# Mutating a nanobody against ribosomal protein bL25

The target is large ribosomal subunit protein bL25 from Myxococcota.

Target sequence: MELSKVSATARATKGKGPARRLRASGQIPAVTYGKGRAARSLAVSPEQVADVLQSERGVNSVIELEVDGKEKLNVLIGEYQYHPVTRRLLHADFIEVDLNDPVEVKVPLELTGKAQGVVMGGKLQQVFLEVPVRCVPTKIPTKILHDVTELQIEQQVSAADLKLPEGVEILLPPKKTLATIATDRRAKSAEDEGAEDEKKKK

Starting nanobody, numbered sequentially along the chain: QVQLVETGGGLVQAGGSLRLSCATSGFTFSIAAMGWYRQAPGKERELVASINRRMITDYADSVKGRFTISRDNAKNTISLEMNSLKPDDTAVYYCNIIASYEDEPDNWGQGTQVTVSS

Modelled complex:
């Protein structure tokens, strides 16, 4: 599989002044860490990082990070920051991963189809927008799809109902509710049990 | 001002377990990558476990399979569960920020002593 690529240069200095000057030159500060190594300060292209974030896999993309044109690391994006007004990328961090070792990541859950319970006047409530899974980095799925067409009022989707690709393990209890269809009658009965997760953990 | 307070250390026999805790303040904890470090006498401080905002963890080879790092964003804490302790794990343990948008100043807590007897 061809990995997304990001070029980086090692930085000796940290701080708000050096970071501001770096951004003025068209790069952004970054950090790589993981595999038991000390964190390393880097400079990266915000355009290359943004292209990865806009790609199909987004933050779950496996990146080949090339440092100083010599060292190649396999990484995942750990965190990134946008300026709240200009929407320009300000910072990113990268965790180094081993392609043969499983990682635990969250993968988007997409419900497809129009539930019959919604047609009948219920409201679809998706409790988990993403689900935690364990798999090797190259097998992280872009998203998990689940068809809710036959879901009726007051029925739910549980973790056990999901069909997962080979090599992907869900890290939720099998009975954990991921989505449900509620009615306005439940809202009128304020003391009735809601779909709140904490009430069901007892 | 960044503050980091480590607790949970103590004396334990080889094969035993400890759970360390780190209370933090003075920075945006929920988005930071955090780590546990240790420093044995006469040695440099080394990173033994890390956890980032996405809950992706990493461990030094010497502790992999025995230590578990976790975080609680509601309490602004990280924890280190240490099992199957060995005398070589004897050190002062510290928590700190590994990566943060806010470019935190260098500030280490007092640490917590872990002593593993043979």

However believable, the structures and binding effects described here are computed, not measured.

## CDR3 and the target's Gly34–Gly36 loop

What does I98V/D103Q do, when the binder's Ile98 rests on target Tyr33 and its Asp103 on target Gly15? Predicted affinity rises, and this mutant becomes the reference, the design on which further mutations are made. Val98 still meets Tyr33, while Gln103 finds no lasting partner. The contacts do not explain the gain.

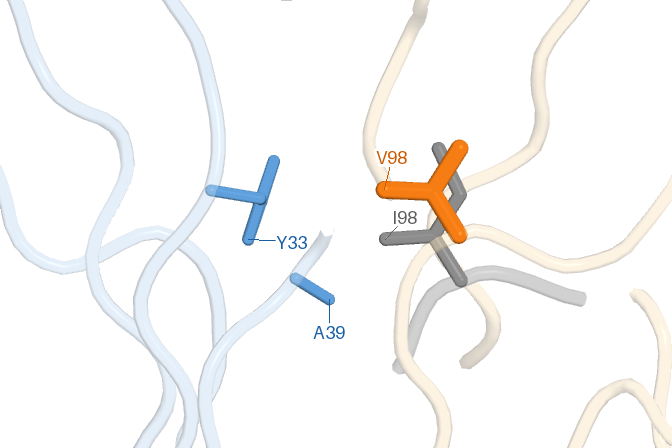
I98V near target Tyr33 and Ala39, with the old side chain gray, the new one orange and target residues blue. Here and below, any dashes link polar atoms that lie close in one sampled model; a bond that most other predictions lack is treated as absent in the text.

How does I31T/D58M fare? Ile31 grazes target Glu79 and Gln81, while Asp58 lies against target Gly34 and Lys35 and hydrogen-bonds to the backbone of Lys35 and Gly36. The mutant ranks far lower. Thr31 has no stable contact, and Met58 turns to target Ile95 and Val97. Asn52 also loses target Tyr33, and Arg54 its bond to target Val59, so removing the polar anchor at 58 may unsettle CDR2.

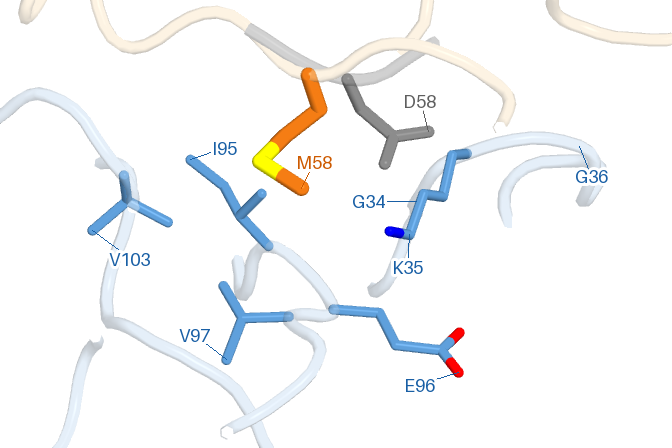
D58M with target Gly34–Gly36 and Ile95–Val97.

Tyr101 sits against target Gln81, Leu90 and His91, and Glu104 forms a salt bridge with target Lys14. What follows from Y101E/E104Y? It is predicted to diminish binding sharply, and no reliable binding mode emerges. A ring contact and a charge pair are removed together, and either could matter.

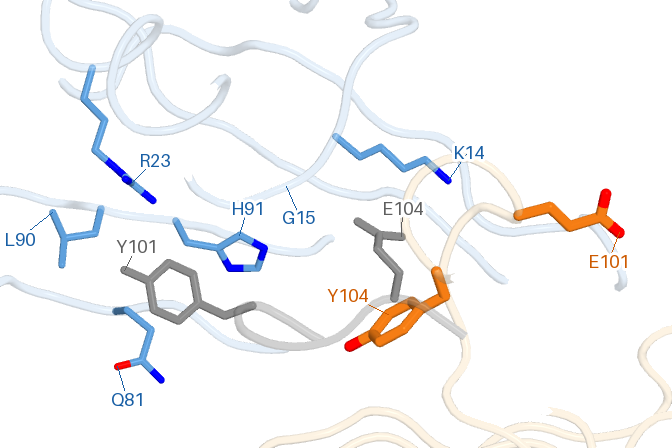
Y101E/E104Y overlaid on the reference pose, near target Lys14, Gln81, Leu90 and His91.

What about D58E, which lengthens the acid bonded to the target's Lys35–Gly36 backbone? It is far inferior by the score, with no dependable pose. Since the charge is unchanged, the extra methylene probably spoils the hydrogen-bond geometry.

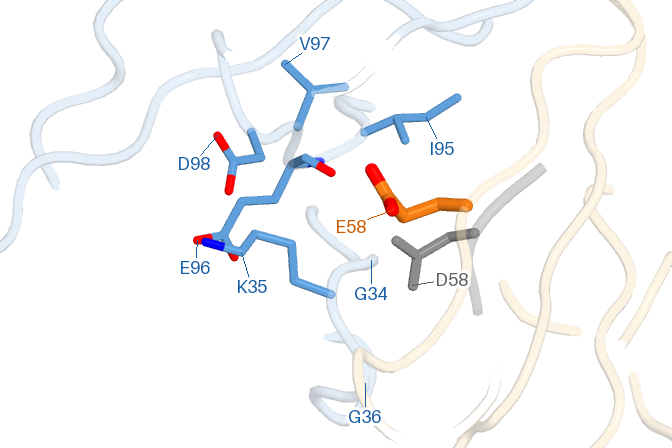
D58E beside target Gly34–Gly36 and Ile95–Asp98.

And D58E/V98L, which alters that loop contact and also the valine on target Tyr33? Predicted affinity again falls steeply, and the model cannot place the binder with confidence. D58E does as much alone, so little can be learned about Leu98.

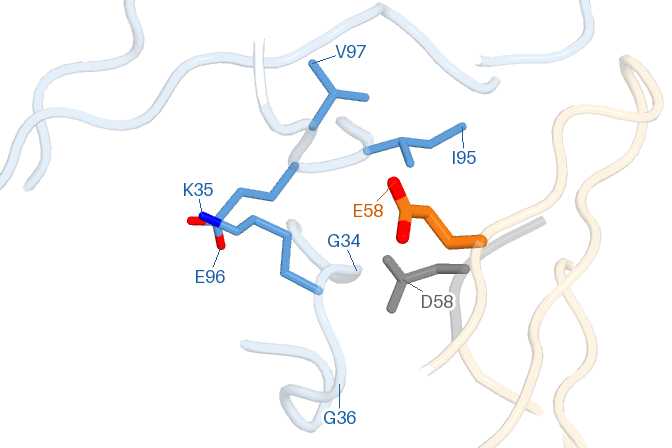
D58E beside target Gly34–Gly36 and Ile95–Val97.

## The CDR2 arginines and their neighbors

Arg54 hydrogen-bonds to target Asn60 and the backbone of Val59 and Ile77, and presses against Val59 and Gly78. What is the effect of R54M? It is expected to hurt badly, leaving the pose uncertain. Methionine offers much of arginine's length but none of its side-chain hydrogen-bond donors, which suggests that filling the space is not enough.

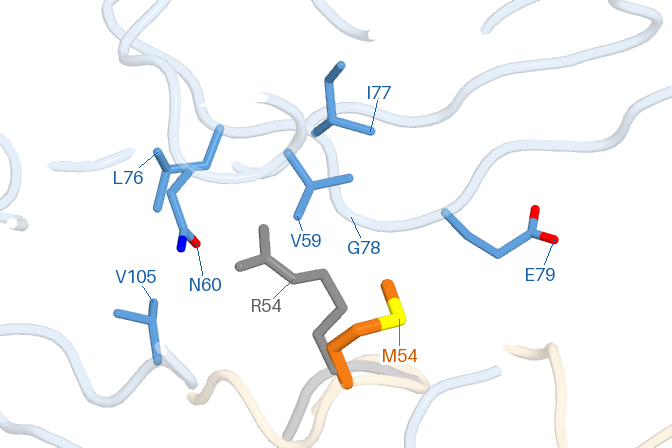
R54M overlaid on the reference pose, near target Val59, Asn60, Ile77 and Gly78.

Where does R53Y/Y101D rank, given Arg53's salt bridge with target Glu79 and Tyr101's seat on target Gln81, Leu90 and His91? It comes far below the reference and yields no trustworthy complex. Losing the charge pair, the ring at 101, or both could be responsible.

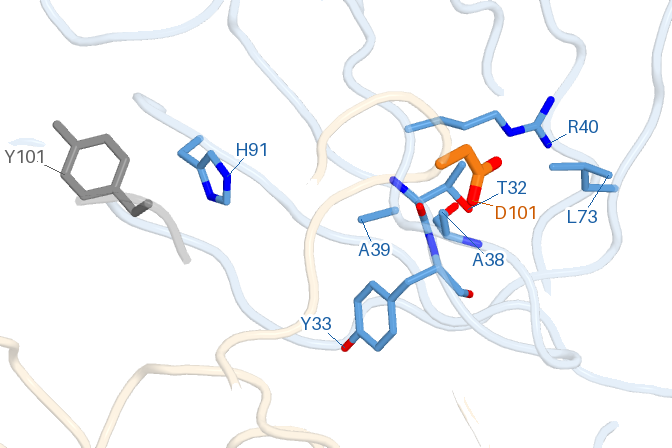
Y101D overlaid on the reference pose, with target Tyr33, Ala39 and His91.

What happens with I31F/R53F, which replaces Ile31, lightly touching target Glu79 and Gln81, and Arg53, paired with Glu79? The mutant ranks lower. Both rings only brush the target, and Tyr101 slips off Gln81 and Leu90. Target Lys35 gains a salt bridge with Asp58 but comes near the binder's like-charged Lys64. The lost pairing with Glu79 is a plausible cause, though it is not isolated.

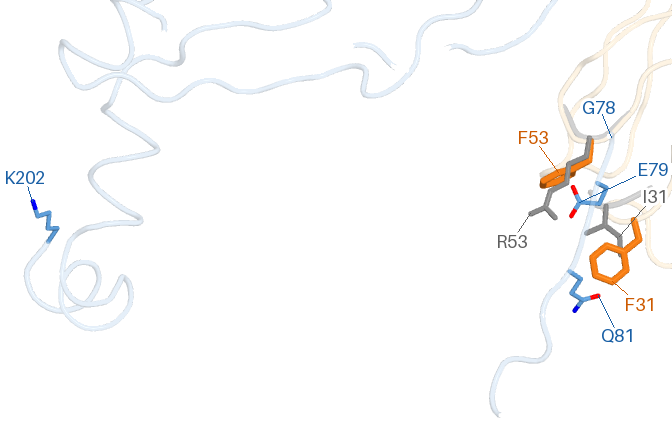
I31F/R53F near target Gly78, Glu79 and Gln81.

How does R54L/E104W compare, changing the arginine bonded to target Val59, Asn60 and Ile77 and the glutamate paired with target Lys14? Predicted affinity falls a long way, and no convincing pose is found. Like methionine, leucine cannot supply Arg54's hydrogen bonds, which may suffice to explain the result.

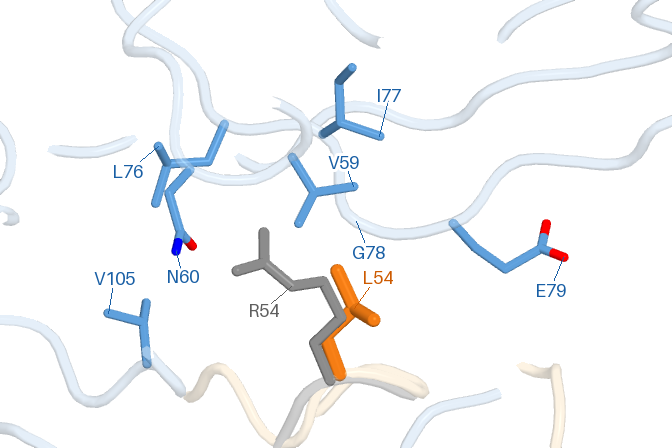
R54L overlaid on the reference pose, near target Val59, Asn60 and Ile77.

## The target's Tyr33 and Ile95, and the CDR3 edge

What comes of I31V/D58N, at the light contact with target Glu79 and Gln81 and the bonds to the target's Lys35–Gly36 backbone? The mutant is superior by the score and becomes the reference. Val31 only skims Glu79. Asn58 lies against target Gly34 and Ile95 and bonds to the backbone of Lys35 and Glu96. The binder's Leu47 gains target Arg37 and its Lys64 pairs with target Asp98, although Asn52 no longer packs against Tyr33.

Asparagine keeps aspartate's length and can both donate and accept hydrogen bonds, which may let it link two stretches of backbone. Its share of the gain cannot be separated from that of Val31.

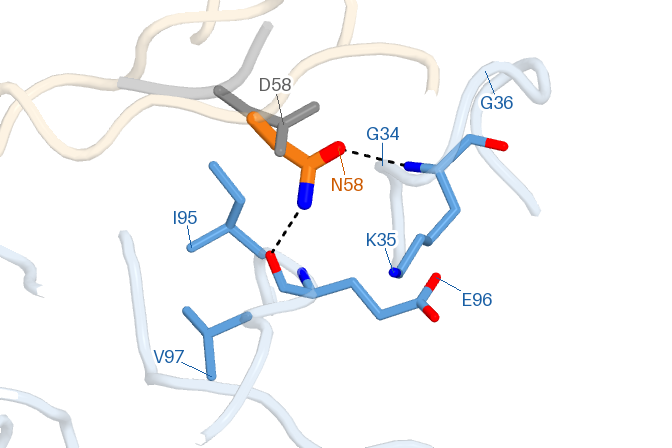
D58N with target Gly34, Lys35, Ile95 and Glu96.

With Tyr101 on target Gln81, Leu90 and His91, and Glu104 against target Lys14, what does Y101L/E104Q do? It is predicted to diminish binding greatly. Leu101 meets target Ala39 instead, and Gln104 holds no steady contact. Hydrophobicity alone may not replace the tyrosine ring, though the change at 104 could contribute.

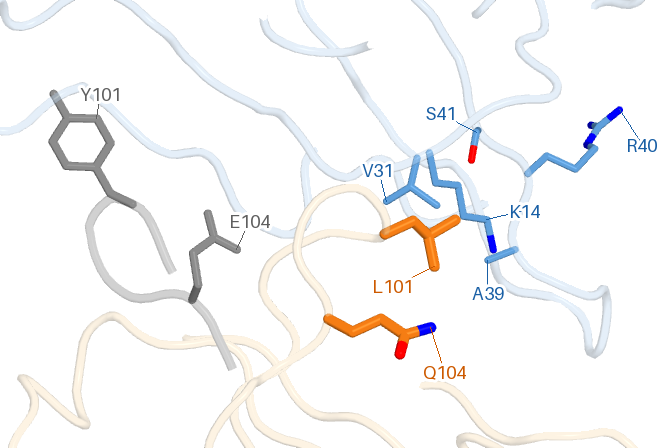
Y101L/E104Q near target Lys14 and Ala39, with the previous binder overlaid on the mutant's pose.

Ser50 makes only faint contact with target Tyr33 and Ile95. How does S50V fare? It is predicted to boost binding and is carried forward as the reference. Val50 packs against Tyr33, and Asn52 regains its own packing there. A small branched hydrophobe probably fills space beside the ring that serine leaves open.

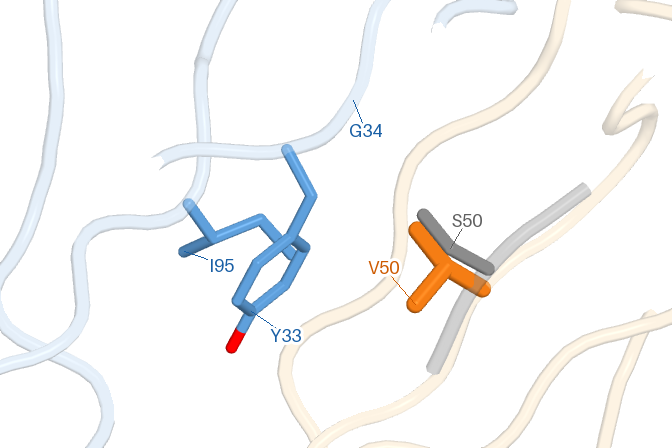
S50V beside target Tyr33, Gly34 and Ile95.

What is the result of I56L/V98I, where Ile56 contacts target Leu76, Ile95 and Val105, and Val98 contacts target Tyr33? Predicted affinity is about level, so the reference stands. Leu56 keeps Leu76 and Ile95 but loses Val105, Ile98 stays on Tyr33, and Ala99 picks up target Val31 and Asp93. These similar hydrophobes seem tolerated, or their effects cancel.

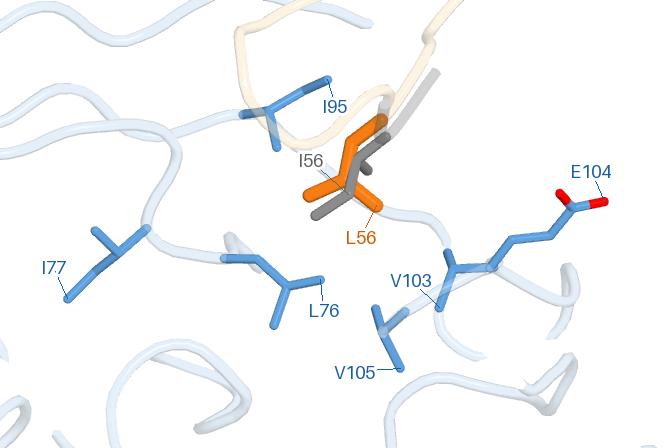
I56L among target Leu76, Ile95 and Val105.

In this reference, Glu104 just brushes target Lys14 and Gly15. What does the charge reversal E104R bring? The ranking hardly moves, and the mutation is not kept. Arg104 has no persistent partner, so the position appears peripheral. This points toward Tyr101 as the likelier source of the losses when both were changed.

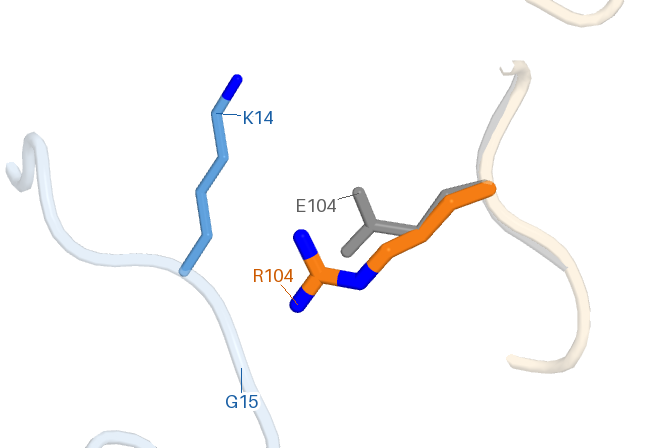
E104R near target Lys14 and Gly15.

## The target's backbone at Val59 and Ile77

What about R54A/V98A, trimming the arginine bonded to target Val59, Asn60 and Ile77 and the valine on target Tyr33? The mutant is far inferior by the score, and its placement is unreliable. Losing Arg54's bonds could account for this, leaving the effect of Ala98 unknown.

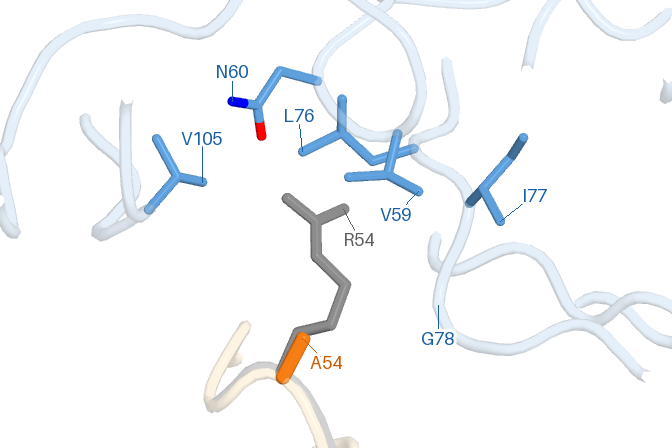
R54A overlaid on the reference pose, near target Val59, Asn60 and Ile77.

How does R54N compare, offering a short polar side chain to the same three target residues? Predicted affinity falls. Asn54 bonds only to the backbone of target Gly78, and Asn52 loses both its hydrogen bond and its packing with target Tyr33. The amide seems able to preserve a pose but too short to reproduce arginine's network.

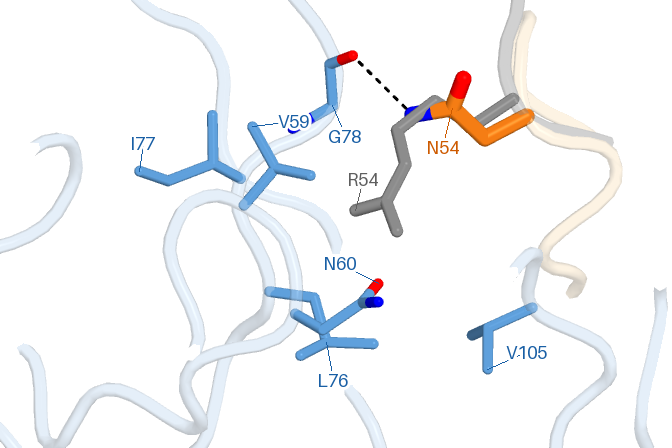
R54N with target Val59, Asn60, Ile77 and Gly78.

And what does R54L do by itself at this Val59, Asn60 and Ile77 site on the target? It is expected to hurt severely, and no credible pose results. Leucine thus needs no second mutation to cause a large drop, consistent with a site that calls for hydrogen-bond donors.

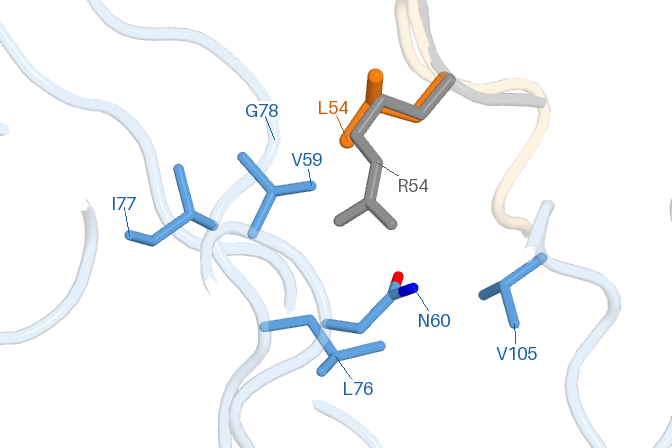
R54L overlaid on the reference pose, beside target Val59, Asn60, Ile77 and Gly78.

## What bL25 wants from a binder

The best design carries I31V/S50V/D58N/I98V/D103Q. It ranks far higher than the starting nanobody, and its interface is predicted with confidence.

Final sequence: QVQLVETGGGLVQAGGSLRLSCATSGFTFSVAAMGWYRQAPGKERELVAVINRRMITNYADSVKGRFTISRDNAKNTISLEMNSLKPDDTAVYYCNIVASYEQEPDNWGQGTQVTVSS

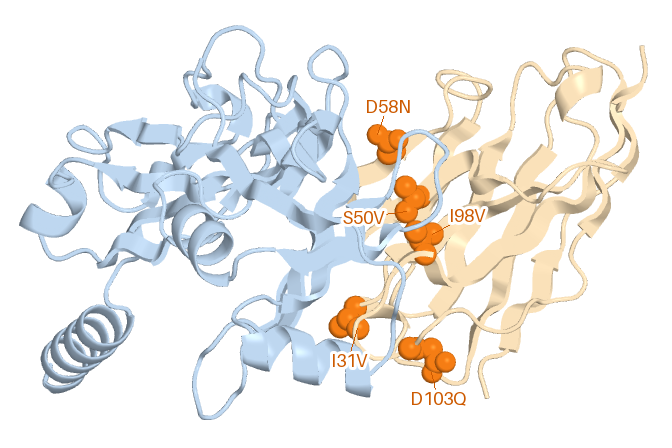
The final complex, with the target pale blue, the binder pale orange and side chains that differ from the start as orange spheres.

The predictions favor a binder anchored by CDR2. Position 54 wants arginine, whose reach and donors serve target Val59, Asn60 and Ile77. Position 58 wants a short polar side chain for the backbone at target Lys35, with asparagine in the best design and aspartate also workable.

Around target Tyr33, they favor compact hydrophobes, valine at 50 and valine or isoleucine at 98, alongside the hydrogen bond from Asn52. An aliphatic residue at 56 covers target Leu76 and Ile95. Arg53, opposite target Glu79, and Tyr101, on target Gln81, Leu90 and His91, look worth keeping, although neither is tested alone. Position 104 appears permissive.

The predictions argue against nonpolar or shorter residues at 54, longer ones at 58, and combinations that give up the salt bridge at 53 or the ring at 101.